# Fitting a helical minibinder to an acidic face of FMN reductase

This site on bacterial FMN reductase (NADPH) poses a problem of mixed chemistry. Aspartates and glutamates lie among nonpolar side chains on helices and a loop, so a binder has to cover greasy surface without stranding charges away from water. Every structure and every effect on binding below comes from computation, not experiment.

Target sequence: MTTPLKVVAVVGSMSRPSKTRALVDLVIETMGDVEQVDARVIEIVDLVPGLAGALDRDHVDAATADALNAVENADIVIAASPVFRGSYTGMFKHFFDLVDQYALANTPVILAATGGSDRHALVLDQALRPLFAFFQAWTAPVGIYLSAGDFDGTTILNPEVFERIDMAVKDVLPVARLLADHTSVSA

Starting binder, 68 residues long: MSEEEKEEILELFEELMEELWEIAKELLEFIRENVSDSEERKELEDKVHEEYKKLMREIFKAKRKVRR

The two are predicted to dock like this:
């Protein structure tokens, strides 16, 4: 008897089609091969009208408030952004500026990024990991970075990526299941 | 099954995946070089992408069973 794990992905892409969205979709599909998951993908580009001008949580629109709540109540977060100017996108950061600072404590997080070349792979450890360390999240040891050569269009072809996704998923799911079952028993 | 046998089988899966990647690249290249109509070309590329992803996911499902 298992309740589906709530998986919420945040995709920082500012345009479509999105390689970063395709990466997130494959991570979610891989999770679904192993566990019962209930997944939601939040594309920041869809939130920008109600997010961009909001300086605090009380002034976001209903869609953005709903997205923030979903992230804060997730069993697993997938935090994914293309590399913009050496980091995650600005609107990705702005979204997380509005997440309650205690809501992600101990939450399992998979870090993911896409860039034009392999030289940007350090964005995982230089930008993404410190952000989620602030939240006291449990970030999976294996992060996922893809460069343009790993894709054809928005389709992932490189088998090493499939293996890396499998590793990240294997690290995160047992922890997420343990935490979710503990909370359920306490209730 | 012995751990040596598991490793041999997993290596065969990895070789298969590399071969599939090479075939997909060759097929996509052939489509791009030989199909002049852009709408038809996109349809064929989309089919290759869809089938490739499906095959890779099935291969990984099988690999997980071996690792258990």
């Amino acid at each position: 008897m298992t309740t589906p794990l709530k998986v919420v992905a945040v995709v920082g892409s500012m345009s479509r089609p999105s390689k970063t969205r395709a990466l997130v979709d494959l991570v979610i599909e891989t999770m679904g091969d192993v566990e019962q998951v209930d997944a939601r993908v939040i594309e920041i580009v869809d939130l920008v009208p109600g997010l961009a001008g909001a300086l605090d949580r009380d002034h976001v629109d209903a869609a953005t408030a709903d997205a923030l709540n979903a992230v804060e109540n997730a069993d697993i977060v997938i935090a994914a952004s293309p590399v913009f100017r050496g980091s995650y996108t600005g609107m990705f950061k702005h979204f997380f500026d509005l997440v309650d600072q205690y809501a992600l404590a101990n939450t399992p997080v998979i870090l993911a990024a896409t860039g034009g070349s392999d030289r940007h792979a350090l964005v995982l450890d230089q930008a993404l990991r410190p952000l989620f360390a602030f939240f006291q999240a449990w970030t999976a040891p294996v992060g996922i970075y893809l460069s343009a050569g790993d894709f054809d269009g928005t389709t992932i072809l490189n088998p090493e990526v499939f293996e890396r996704i499998d590793m990240a998923v294997k690290d995160v799911l047992p922890v997420a299941r343990l935490l979710a079952d503990h909370t359920s028993v306490s209730a | 099954m012995s751990e040596e046998e598991k490793e041999e089988i997993l290596e065969l899966f990895e070789e298969l995946m590399e071969e599939l990647w090479e075939i997909a690249k060759e097929l996509l290249e052939f489509i791009r070089e030989n199909v002049s109509d852009s709408e038809e070309r996109k349809e064929l590329e989309d089919k290759v992408h869809e089938e490739y992803k499906k095959l890779m996911r099935e291969i990984f499902k099988a690999k997980r069973k071996v690792r258990r």

The binder meets the target with two helices. Each mutant is compared with the parent sequence, meaning the best design up to that point.

## The second helix and its neighbours

It would seem that R67->H leaves predicted affinity about where it was. R67, near the binder's C-terminus, forms salt bridges with target E163 and D166, whereas histidine only grazes target K170. These peripheral ion pairs appear dispensable, and the parent stays.

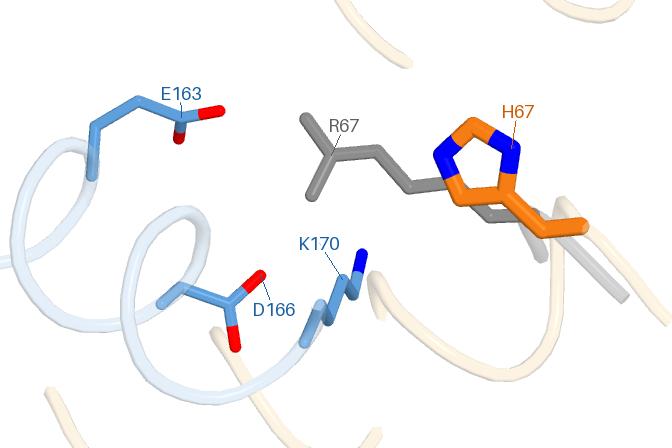
R67->H, with the old side chain in gray, the new one in orange, and target E163, D166 and K170 in blue. In every panel, a dashed line is a polar contact in that particular model; a bond that most other predictions lack is treated as absent in the text.

A change is made to the binder: R57->Y. The predicted outcome for binding is a steep decline. Arginine lies against target E29 and pairs with both E29 and D33. The mutant cannot be placed reliably on the target, so its contacts are unknown, but a rigid, neutral ring may fit poorly here.

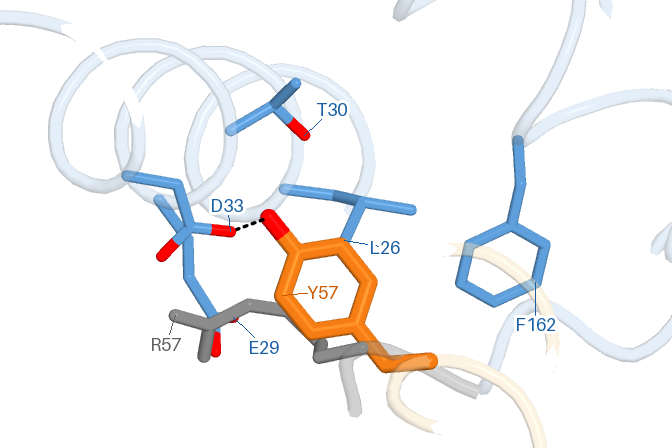
R57->Y with target L26, E29, T30, D33 and F162.

Through K61->M the binder is modified, and its computed affinity falls sharply. Lysine rests on target D33 and forms a salt bridge with it. Methionine has similar reach but no polar tip to offer a carboxylate. No trustworthy complex emerges to confirm that explanation.

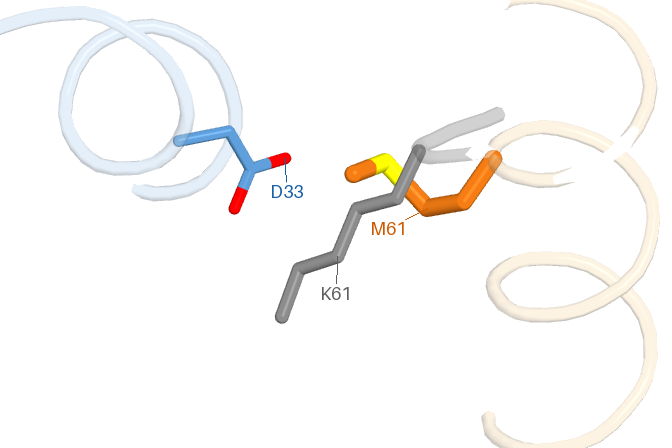
K61->M with target D33.

Logged L28->E with K61->R. Predicted affinity: greatly worsened. L28, on the first helix, touches target D152, so glutamate could bring like charges together. Arginine keeps the charge facing target D33 but changes its shape. The binding geometry is uncertain, and neither mutation can be blamed alone.

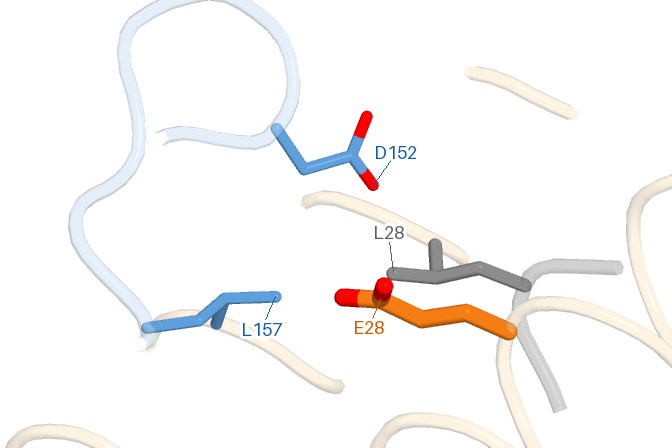
L28->E with target D152 and L157.

## The central contacts and the target loop

F60->Y on the target: probable impairment of predicted binding. Both rings lie against target F162, E163 and D166, and the new hydroxyl hydrogen-bonds to both acids. However, binder R64 loses contact with target V34, and binder R67 its bridge to target D166. The added bonds may not repay the cost of desolvating the hydroxyl and disturbing its neighbours.

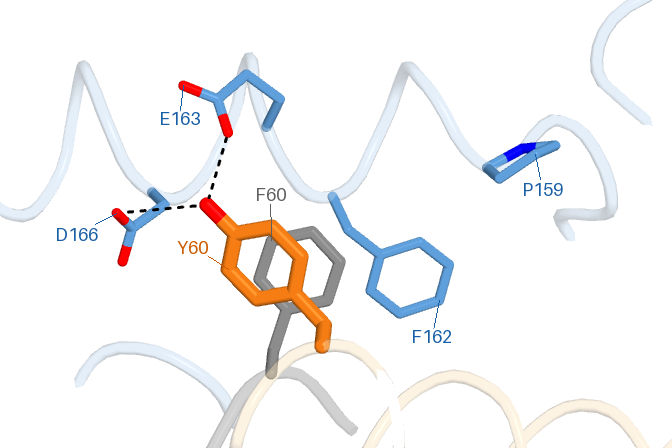
F60->Y with target P159, F162, E163 and D166.

By the model's reckoning, the M56->F variant is a far weaker binder than the parent sequence. Methionine fits against target P159 and F162. Phenylalanine is also nonpolar, but may be too wide and stiff for that space. This remains an inference, since the mutant has no dependable bound structure.

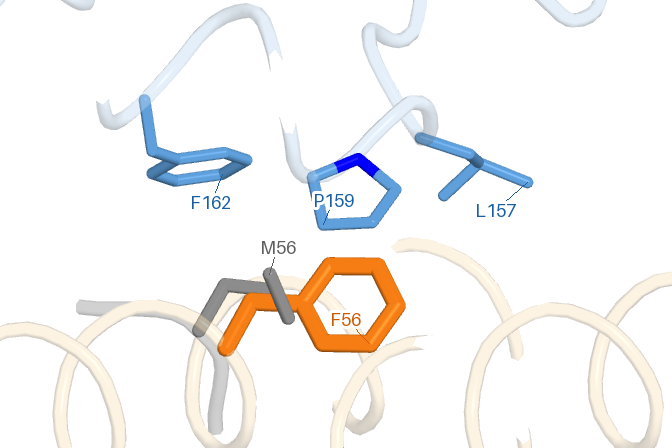
M56->F with target L157, P159 and F162.

It would seem that H49->I leaves predicted affinity much lower. This second-helix histidine nestles against target loop residues D152 and T155 and hydrogen-bonds to both. Isoleucine can make neither bond, which plausibly explains why the model no longer settles on a binding arrangement.

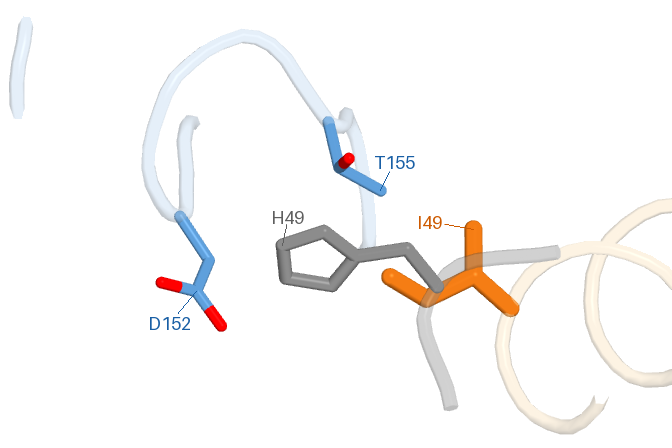
H49->I with target D152 and T155.

A change is made to the binder: F60->M. The predicted outcome is a large improvement. Methionine touches the same target residues as phenylalanine, F162, E163 and D166, so contacts alone do not explain the gain. A slim, flexible chain may follow this helical surface better than either aromatic ring. This mutant becomes the parent sequence.

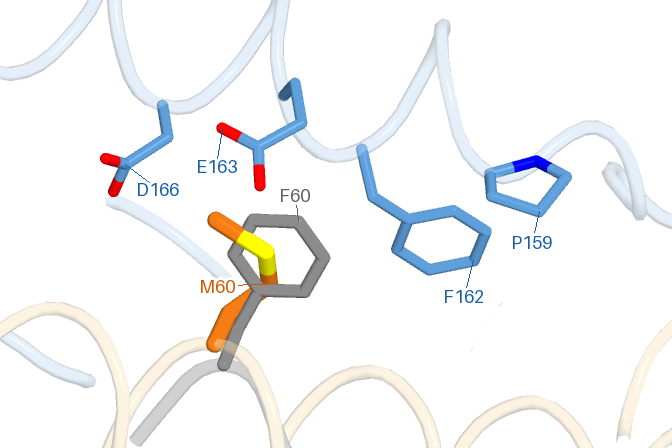
F60->M with target P159, F162, E163 and D166.

## Around the edges of the interface

With K61->R and K63->Y the binder is modified, and its computed affinity drops steeply. The lysines bridge to target D33 and E163, respectively. R61 makes no lasting contact, Y63 merely brushes E163, and binder R67 also lets go of that glutamate. Extra packing elsewhere apparently cannot compensate, though the two mutations' shares are unresolved.

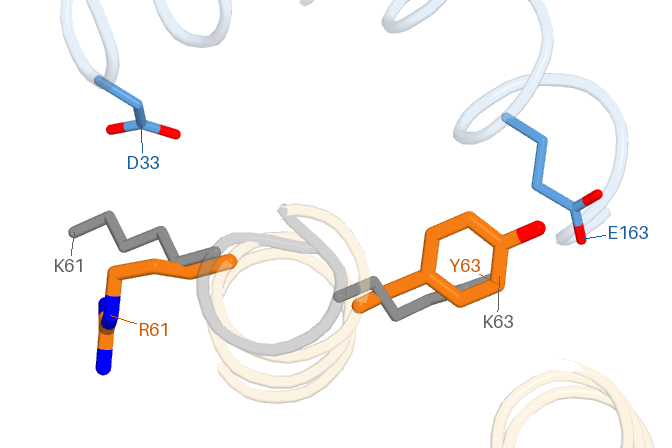
K61->R and K63->Y with target D33 and E163.

Logged A24->V. Predicted affinity: maintained. Alanine on the first helix makes no persistent contact, while valine reaches target L157. Binder W21 and Y52 already lie against that leucine, so further cover may add little. The parent keeps alanine.

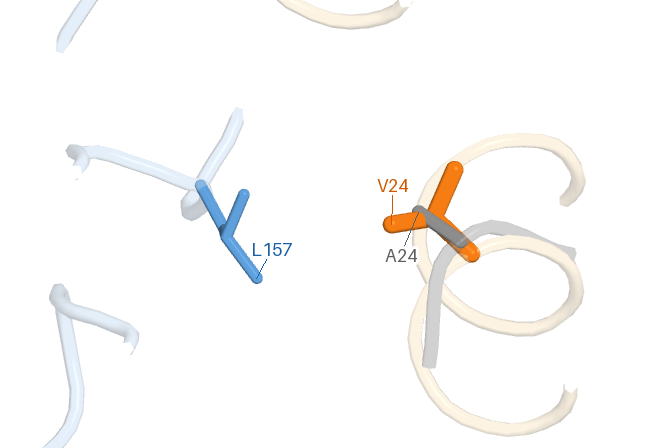
A24->V with target L157.

K61->N on the target: a probable wash for predicted binding. The shorter asparagine gives up the salt bridge to target D33 and finds no other partner. That bridge is therefore not essential in this parent. Methionine's earlier penalty may reflect nonpolar bulk beside the acid more than lost charge, although it arose in a different parent. K61 stays.

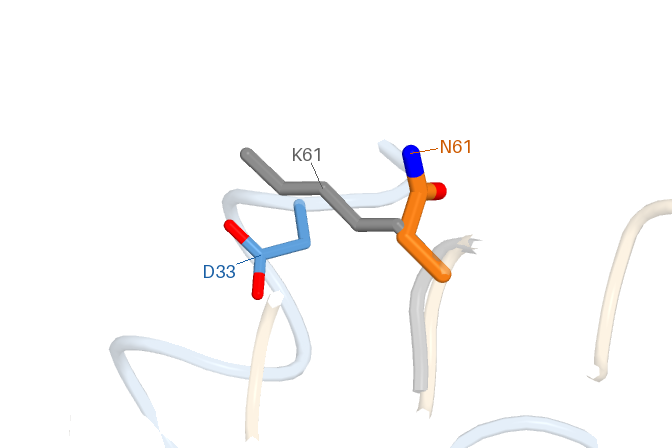
K61->N with target D33.

By the model's reckoning, the variant with E18->K and R32->I binds more weakly than the parent sequence. On the first helix, E18 only skims target P159, and lysine loses even that. Isoleucine removes R32's salt bridge to target D152, while binder R64 gains one to target D33. The lost loop contact is a plausible cause, but is not tested alone.

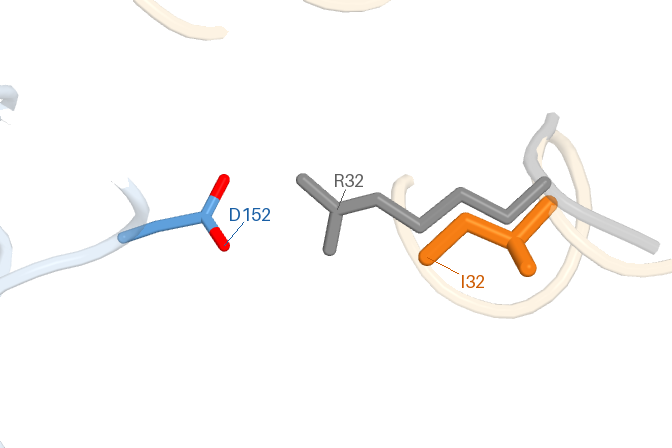
R32->I with target D152.

## Across the target's two helices

It would seem that R57->K leaves predicted affinity essentially unchanged. Lysine preserves the salt bridges to target E29 and D33, though it packs less against E29. Either flexible cation appears to serve, and the parent is retained.

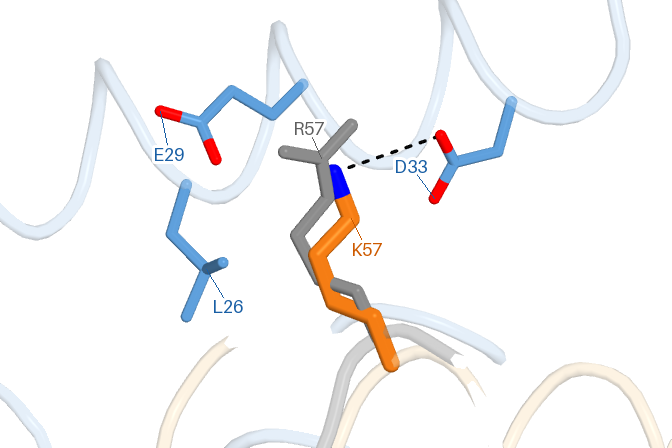
R57->K with target L26, E29 and D33.

Two changes are made to the binder: W21->M and R57->M. The predicted outcome is an improvement. M21 keeps tryptophan's contacts with target L157 and P159 but drops N158, and binder K25 now reaches target L157. M57 trades the salt bridges to target E29 and D33 for packing against L26, E29, T30 and F162. Burying this surface may be worth more than exposed ion pairs, but neither mutation earns separate credit. Both enter the parent sequence.

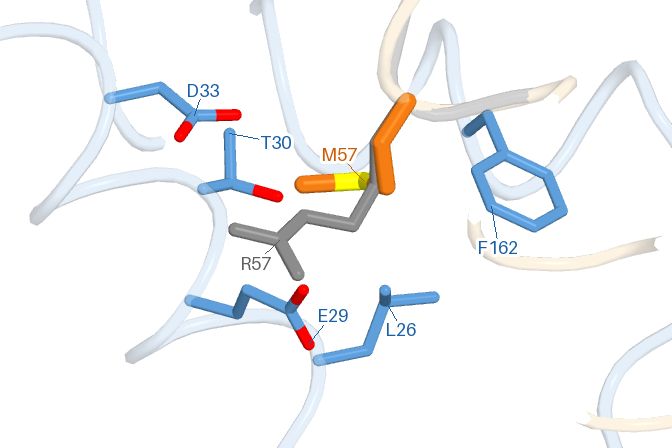
R57->M with target L26, E29, T30, D33 and F162.

Through K61->L and R64->L the binder is modified, and its computed affinity falls a long way. L61 still touches target D33 but cannot pair with its charge. R64 packs against target V34 and bridges to D166, whereas L64 hardly reaches target V34 and K170. Together the leucines probably leave this acidic patch without suitable partners.

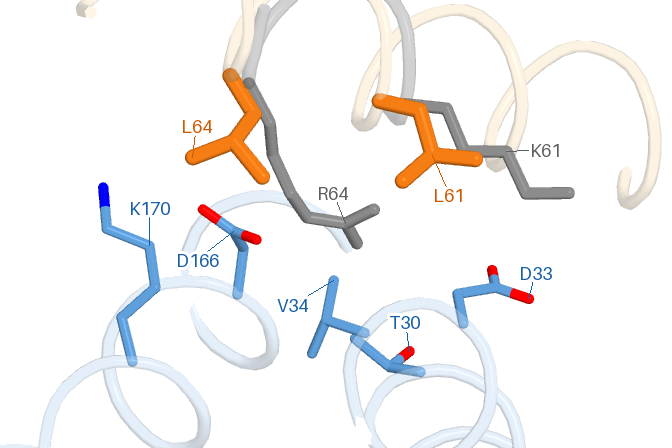
R64->L and K61->L with target T30, D33, V34, D166 and K170.

Logged R32->K with M57->F. Predicted affinity: worsened. K32 maintains the bridge to target D152. F57 still covers target L26, E29 and T30 but misses F162, while binder K25 and K53 lose their packing on target L157 and L26, respectively. A poorly fitting ring would agree with the tyrosine result, though the lysine may contribute.

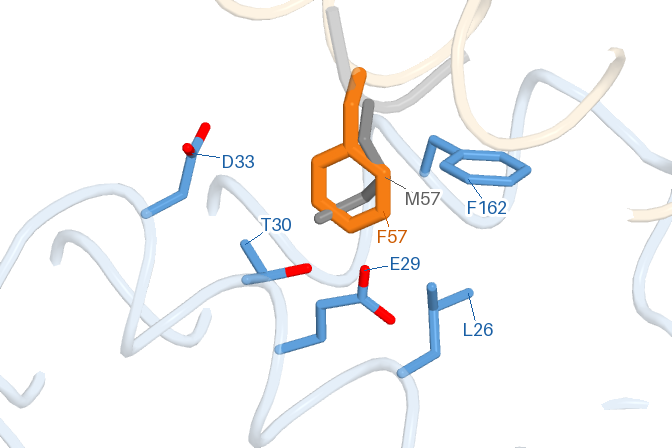
M57->F with target L26, E29, T30, D33 and F162.

L28->M with M57->S on the target: probable severe impairment of predicted binding. Position 28 shifts from grazing target D152 to resting on T155. Serine hydrogen-bonds to target D33 but abandons methionine's broad packing. Binder H49 also exchanges its hydrogen bonds to target D152 and T155 for one to the I156 backbone. Either the uncovered surface or the altered grip on the loop could be responsible.

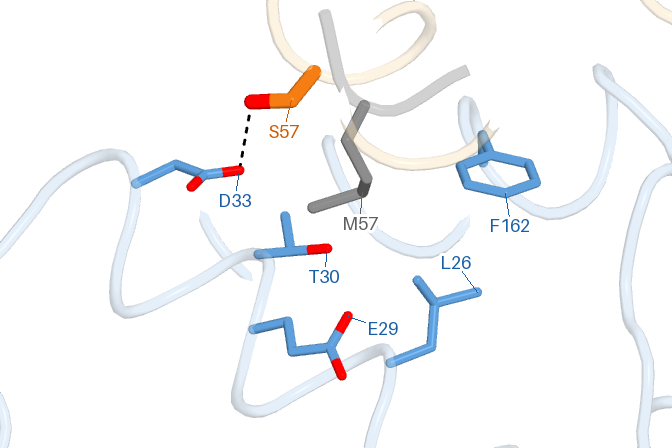
M57->S with target L26, E29, T30, D33 and F162.

By the model's reckoning, the variant with K53->Y and M57->R is a weaker binder than the parent sequence. K53 touches target L26 and bridges to E29. Tyrosine instead lies against target T155, I156 and F162, hydrogen-bonding to the I156 backbone. R57 regains its bridges to target E29 and D33 at the expense of methionine's packing. Both positions thus leave target L26 uncovered, which may outweigh the new polar contacts.

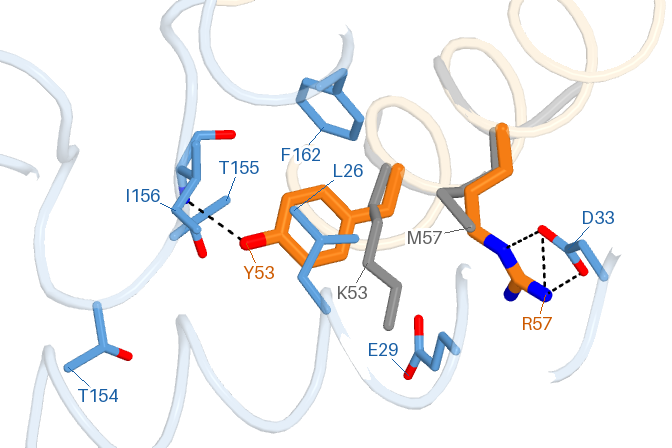
M57->R and K53->Y with target L26, E29, D33, T154, T155, I156 and F162.

## The interface as a whole

The best design carries W21->M, R57->M and F60->M. It is predicted to bind far better than the starting binder, with a confidently modelled interface.

Final binder: MSEEEKEEILELFEELMEELMEIAKELLEFIRENVSDSEERKELEDKVHEEYKKLMMEIMKAKRKVRR

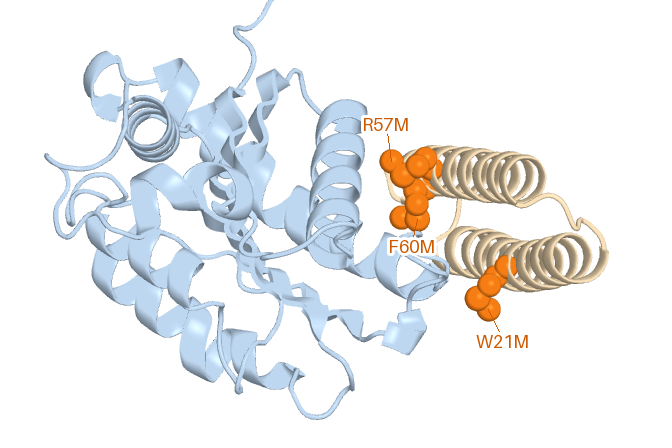
The final complex, with the target in pale blue, the binder in pale orange, and side chains that differ from the start as orange spheres.

The predictions favor flexible, nonpolar side chains at the centre. Binder M56, M57 and M60 gather around target F162, with M57 extending to target L26 and T30. Methionine at 60 is the only gain traced to a single mutation, and position 57 also tolerates lysine or arginine. Aromatic rings fare worse than methionine at all three positions.

Along the target loop, the favored design has binder M17 and M21 covering target P159, and binder M21, K25 and Y52 lying against target L157, whose backbone Y52 hydrogen-bonds. Position 49 appears to need a hydrogen-bonding partner for target D152 and T155, supported by a cation at binder position 32.

Around the rim, the predictions favor keeping binder K53, K61, K63 and R64 opposite target E29, D33, E163 and D166. Some salt bridges can go, as H67 and N61 show, but nonpolar replacements at 61 are best avoided, and arginine there appears only in much weaker double mutants. Extra hydrogen bonds bring no predicted gain in the mutants where they come with lost packing.